The surface that this nanobody covered on the thiamine biosynthesis protein ThiS from Xanthomonadales comprised a largely hydrophobic patch of β-strands, the neighbouring loops and the glycine-rich C-terminal tail. Every structure and effect on binding described here was computed by a predictive model rather than measured.

Target sequence: MKIEVSLFGAFRDFEPDALVALEIPAASRVSDLRRALSAHGSAHWVGFKQGLMERSAFASATCILRDHEPLPEGERIVVLPPVGGG

Starting nanobody: QVQLQESGGGLVQAGGSLRLSCAASGRTSSISNMGWYRQAPGKERELVATIDRGGSTLYADSVRGRFTIARDNAKNTVYLQMNSLNPEDTAVYYCNALDISYALPRPEEYWGQGTQVTVSS

Residues were numbered sequentially along each chain, not by an antibody scheme. Initially, the binder's CDR3 lay across target Phe8, Arg76, Val78 and Leu80, CDR1 and CDR2 met the target loop from Ala61 to Arg66, and the framework held the target's tail from Pro82 to Gly85. Each mutant of the binder was compared with the reference, the best design up to that point.

## Mutant 1

The CDR3 substitution p.Arg106Tyr scored below the starting design. The arginine had only grazed target Asp17 and Arg76, so its contacts did not explain the loss, and the mutant could not be placed reliably.

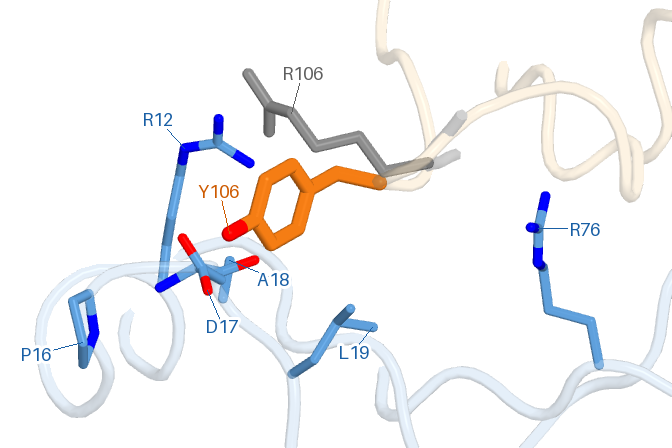
Substitution p.Arg106Tyr overlaid on the reference pose near target Asp17 and Arg76, with the old side chain gray, the new one orange and target residues blue. Here and below, any dashes link polar atoms that lie close in one sampled model; some don't hold up in repeat predictions, and the text doesn't count them.

## Mutant 2

Together, p.Arg53Val, p.Leu98Trp, p.Tyr102Asn and p.Arg106His scored below the reference. Binder Leu98 had rested on target Phe8 and Leu80, and binder Tyr102 on target Glu75 and Arg76. Tryptophan may have crowded the hydrophobic patch, but the new arrangement was uncertain and no substitution was isolated.

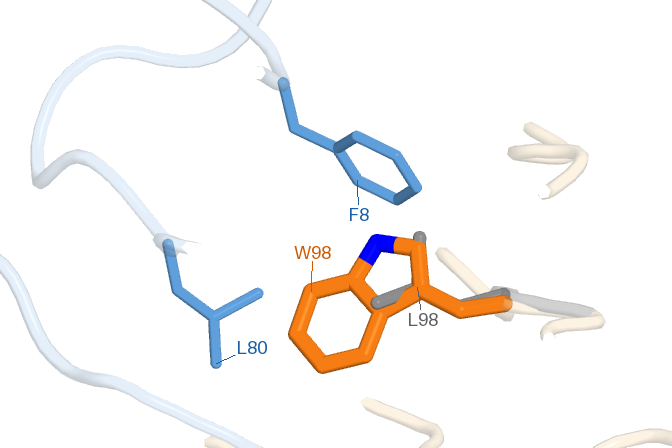
Substitution p.Leu98Trp beside target Phe8 and Leu80.

## Mutant 3

A mutant carrying p.Thr50Val, p.Arg53Gln, p.Tyr102Arg and p.Leu104Tyr scored below the reference. The two CDR2 residues had made only marginal contact, whereas binder Tyr102 and Leu104 had both hydrogen-bonded to target Arg76. Disturbance there was plausible, although no dependable complex emerged to confirm it.

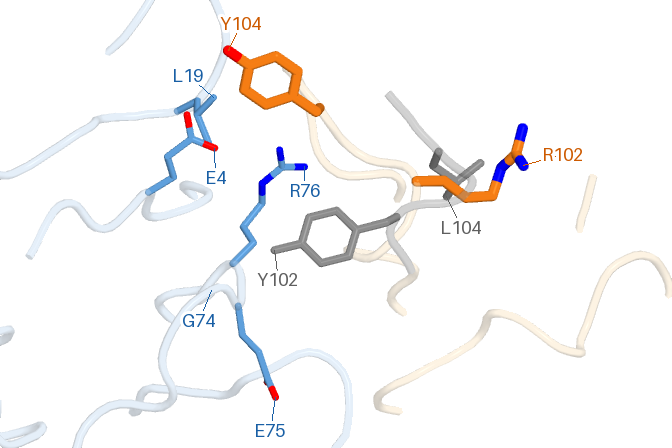
Substitutions p.Tyr102Arg and p.Leu104Tyr near target Glu75 and Arg76.

## Mutant 4

In CDR2, p.Asp52Leu scored above the reference and was carried forward. Aspartate had touched target Thr62 and Cys63 and hydrogen-bonded to the backbone of target Ile64; leucine gave up that bond but packed against all three. Binder Gly54 also gained a backbone hydrogen bond with target Thr62. Nonpolar packing and a small adjustment of the loop probably outweighed the lost bond.

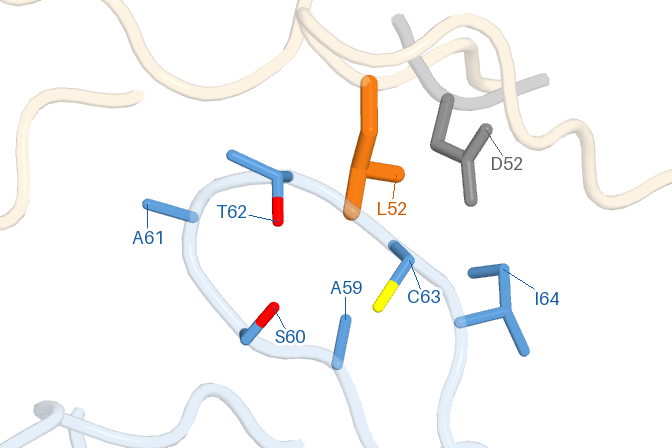
Substitution p.Asp52Leu beside target Thr62, Cys63 and Ile64.

## Mutant 5

Combining p.Arg53Thr, p.Ile100Lys, p.Ser101Trp and p.Tyr102His gave a score far below the reference. Binder Ile100 had sat among target Phe8, Ala61, Arg76 and Val78, where lysine would bring a positive charge into mostly nonpolar surroundings beside an arginine. This was only one possible cause, as the binding mode was unresolved.

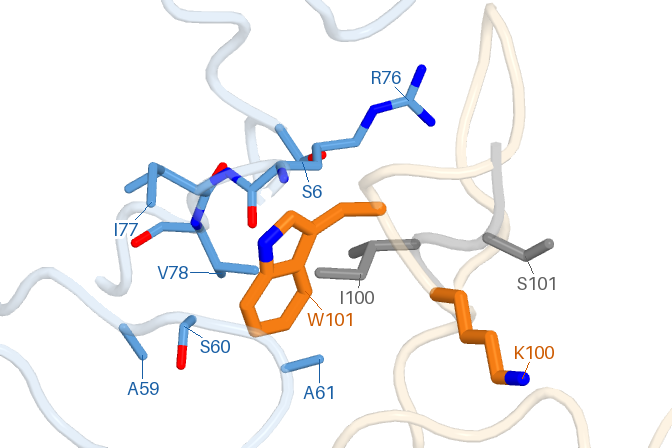
Substitutions p.Ser101Trp and p.Ile100Lys overlaid on the reference pose near target Ala61, Arg76 and Val78.

## Mutant 6

With p.Ser32Lys, p.Ser56Pro, p.Ile100Met and p.Arg106Lys, the binder scored far below the reference and had no well-defined position. Its Ser32 had lain against target Ala61, and its Ser56 against target Cys63 and Ile64. A long lysine or rigid proline might have fitted that loop poorly, but the effects of the four changes were inseparable.

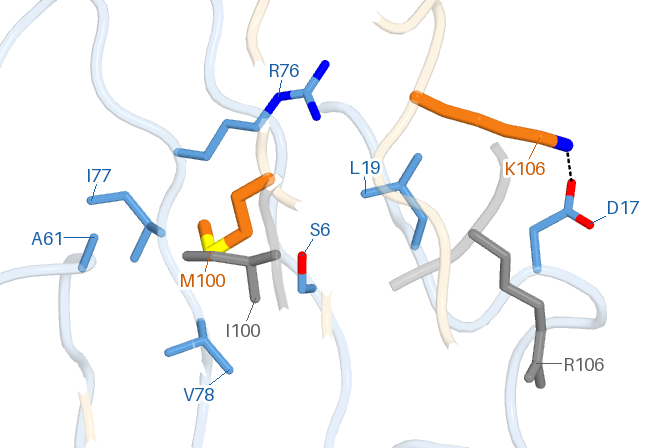
Substitutions p.Ile100Met and p.Arg106Lys with target Asp17, Ala61, Arg76 and Val78.

## Mutant 7

The CDR3 set p.Ser101Gly, p.Tyr102Ile, p.Glu108Asp and p.Glu109Lys scored far below the reference. Binder Glu109 had formed a salt bridge with target Arg12, which lysine would be expected to repel, and glycine may have loosened the backbone that bonded to target Arg76. Neither idea could be checked without a trustworthy model of the complex.

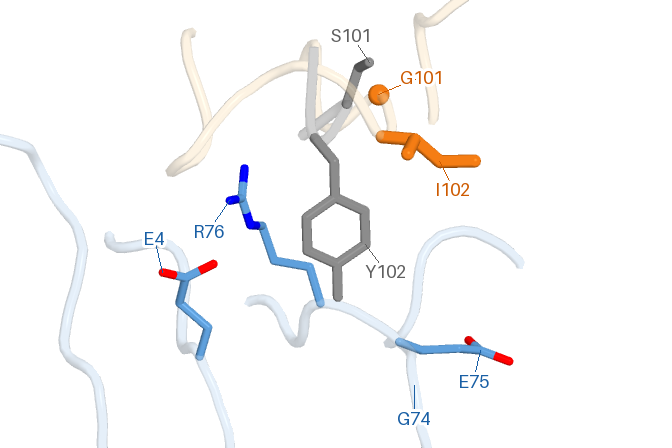
Substitutions p.Tyr102Ile and p.Ser101Gly overlaid on the reference pose near target Glu75 and Arg76.

## Mutant 8

On its own, p.Leu52His scored far below the reference. Leucine had fitted against target Thr62, Cys63 and Ile64, whereas the histidine mutant could not be positioned with confidence. A rigid, polar ring may have been a poor match for that space.

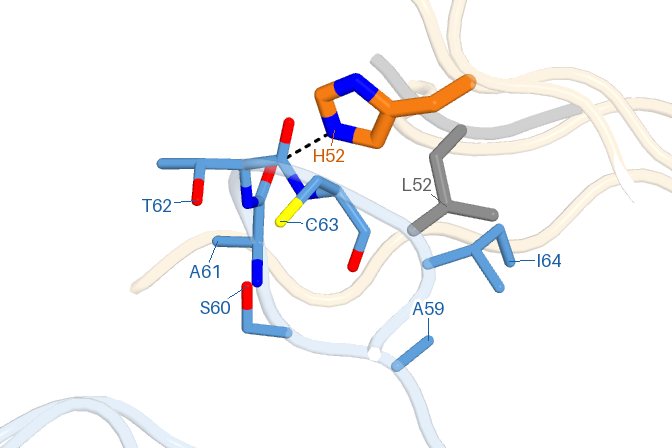
Substitution p.Leu52His beside target Thr62, Cys63 and Ile64.

## Mutant 9

The charge reversal p.Arg106Glu scored far below the reference. There, arginine had hydrogen-bonded to the backbone of target Pro16 and leaned on target Asp17 and Ala18, despite the like charge of target Arg12 nearby. Losing these contacts may have mattered in this background, although the glutamate's own position remained unclear.

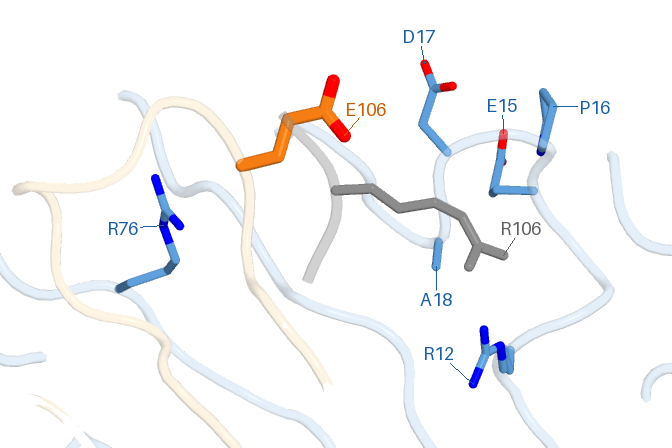
Substitution p.Arg106Glu near target Arg12, Pro16, Asp17 and Ala18.

## Mutant 10

In CDR1, p.Asn33Leu scored about level with the reference and was not kept. Asparagine had only brushed target Leu80, while leucine packed against target Val78 and Leu80. The added hydrophobic contact brought no clear gain in predicted binding.

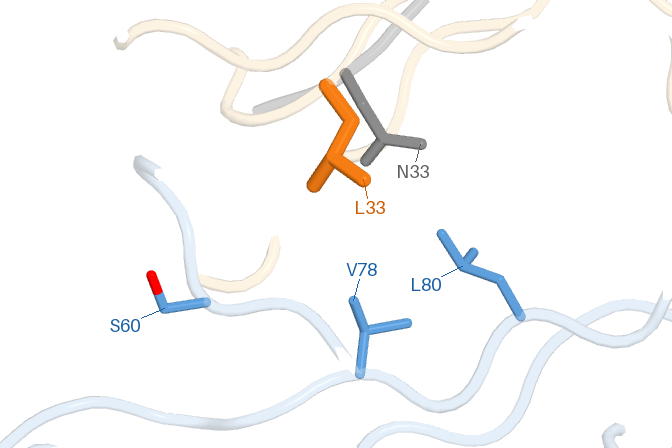
Substitution p.Asn33Leu with target Ser60, Val78 and Leu80.

## Mutant 11

Introducing p.Thr57Tyr left the score essentially unchanged, and the reference stood. Both side chains scarcely reached target Ile64, which suggested that the ring added little at this edge of the interface. Binder Ser56 gained a hydrogen bond to the backbone of target Ile64 without evident benefit.

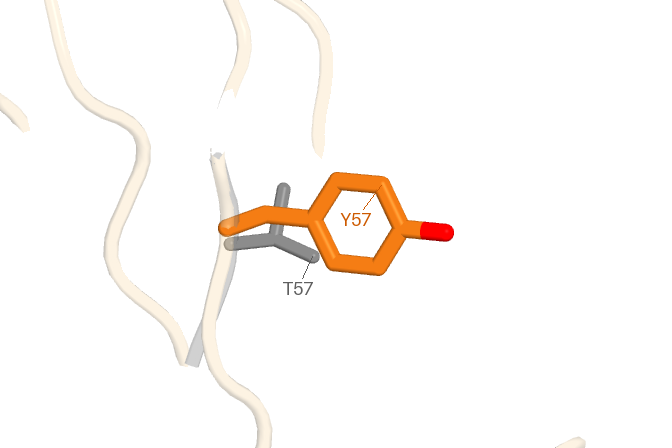
Substitution p.Thr57Tyr, with no target residue close enough to be drawn.

## Mutant 12

The aromatic exchange p.Tyr102Trp scored on a par with the reference and was set aside. Tryptophan lay against target Glu75 and Arg76 but lacked tyrosine's hydrogen bond to the latter's backbone. Broader packing may have offset that loss.

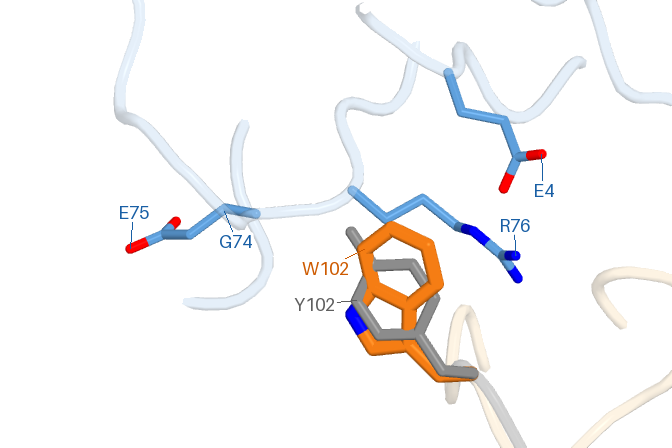
Substitution p.Tyr102Trp beside target Glu75 and Arg76.

## Mutant 13

At the same position, p.Tyr102Lys scored above the reference and was retained. Lysine packed along target Glu75 and Arg76 and hydrogen-bonded to the target backbone at Gly74 instead of Arg76. Its flexible chain and terminal amine probably suited this loop, with its backbone carbonyls and acidic residue, although no salt bridge was seen.

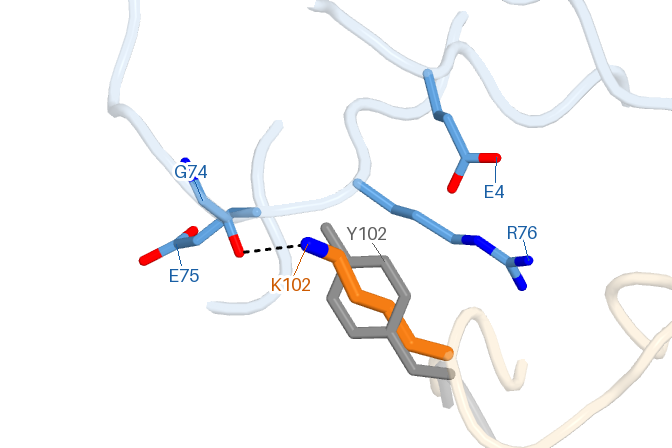
Substitution p.Tyr102Lys beside target Gly74, Glu75 and Arg76.

## Mutant 14

The combination of p.Asn33Leu, p.Leu52Asp, p.Leu98Ile and p.Arg106Glu scored far above the reference and replaced it. Binder Ile98 reached target Phe8 and Leu80, where the reference's leucine had met only the phenylalanine. The restored Asp52 regained its bond to the backbone of target Ile64, while binder Leu33 and Glu106 made only glancing contact. Hydrogen bonds also formed from binder Ser32 to the backbone of target Ala61, and from binder Ser56 and Thr57 to target Arg66, although the bond between binder Gly54 and target Thr62 disappeared.

No single substitution could be credited. Tested singly, Leu33 had been neutral, Glu106 strongly unfavorable and Asp52 inferior to leucine, so the effects probably depended on the surrounding sequence.

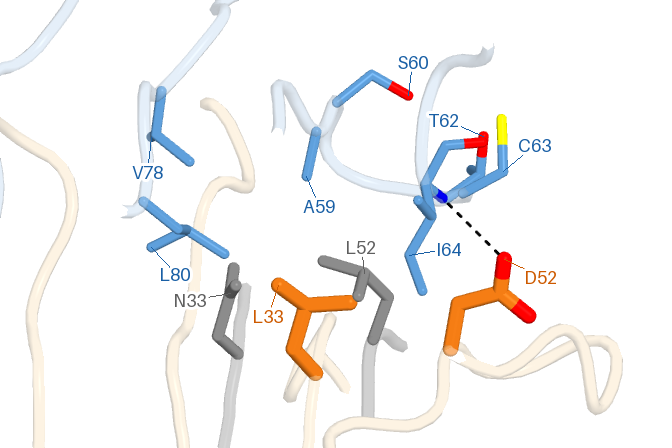
Substitutions p.Leu52Asp and p.Asn33Leu with target Ala59, Cys63, Ile64 and Leu80.

## Mutant 15

The combination of p.Leu33Phe, p.Asp52Thr, p.Ile100Leu and p.Leu104Gly scored far below the reference. Phenylalanine settled against target Ala59, Val78 and Leu80, but binder Leu100 lacked isoleucine's contacts with target Ala59 and Ser60, and binder Gly104 no longer bonded to target Arg76. The hydrogen bonds to target Ala61 and Arg66 also vanished. Collectively, these losses seemed to outweigh the new contacts.

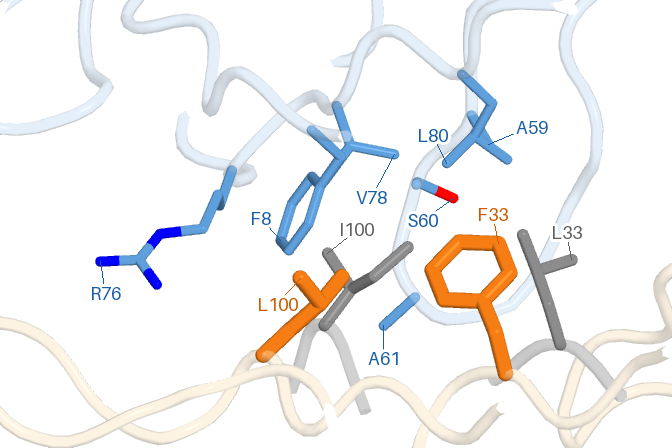
Substitutions p.Ile100Leu and p.Leu33Phe with target Ala59, Ser60, Val78 and Leu80.

## Mutant 16

Lengthening the acidic side chain through p.Asp52Glu gave a score far below the reference. Aspartate had nestled against target Cys63 and Ile64, bonding to the latter's backbone, whereas glutamate yielded no convincing complex. Because the charge was unchanged, the extra methylene probably spoiled a close fit.

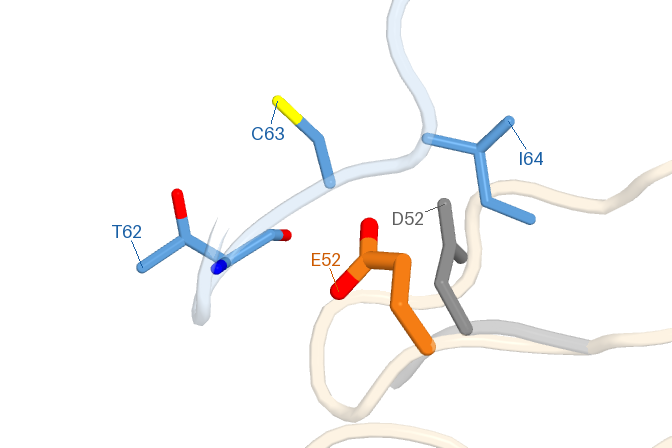
Substitution p.Asp52Glu beside target Thr62, Cys63 and Ile64.

## Mutant 17

Tested alone, p.Leu33Phe scored far below the reference. Leucine had lightly touched target Ala59, Ile64 and Leu80, and the mutant's orientation was uncertain. The ring may have been too bulky for the existing interface; it had found room in mutant 15, but amid rearranged contacts and with a similarly poor outcome.

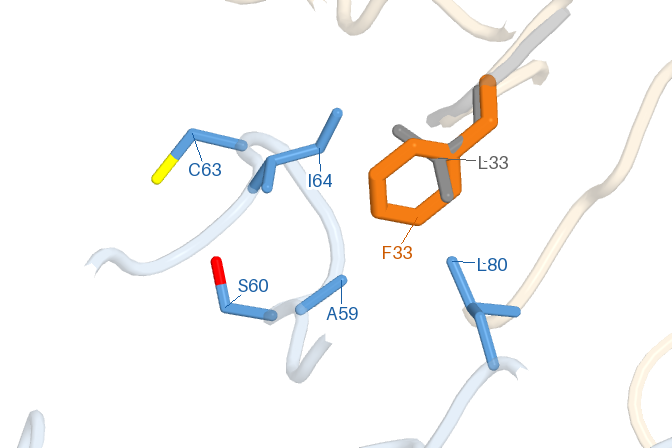
Substitution p.Leu33Phe near target Ala59, Ile64 and Leu80.

## Final design

Mutant 14 was the best design overall, scoring far above the start with a confidently predicted interface. It carried p.Asn33Leu, p.Leu98Ile, p.Tyr102Lys and p.Arg106Glu, position 52 having returned to aspartate.

Final nanobody: QVQLQESGGGLVQAGGSLRLSCAASGRTSSISLMGWYRQAPGKERELVATIDRGGSTLYADSVRGRFTIARDNAKNTVYLQMNSLNPEDTAVYYCNAIDISKALPEPEEYWGQGTQVTVSS

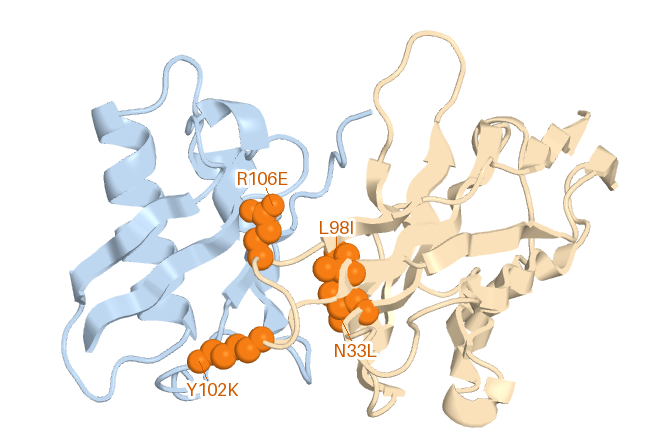
The final complex, with the target pale blue, the binder pale orange and side chains that differ from the start as orange spheres.

The predictions favored a binder with branched aliphatic side chains over the hydrophobic patch: Ile98 on target Phe8 and Leu80, and Ile100 among target Ala59, Ala61 and Val78. Beside these, they favored Lys102 against target Gly74 to Arg76, and a CDR3 backbone that hydrogen-bonded to target Arg76 at binder positions 101, 104 and 105. Small polar binder residues (Ser32, Asp52, Ser56 and Thr57) engaged the target loop from Ala61 to Arg66. Framework Tyr37, Glu44, Arg45 and Leu47 held the target's tail but were never varied.

Binder position 52 appeared to need the size and shape shared by aspartate and leucine, and the clearest choices to avoid were histidine or glutamate there and phenylalanine at position 33. Every mutant that replaced binder Ile100 scored far below its reference, though always alongside other changes. Replacing binder Arg106 alone was disfavored, and glutamate there was supported only in the final combination.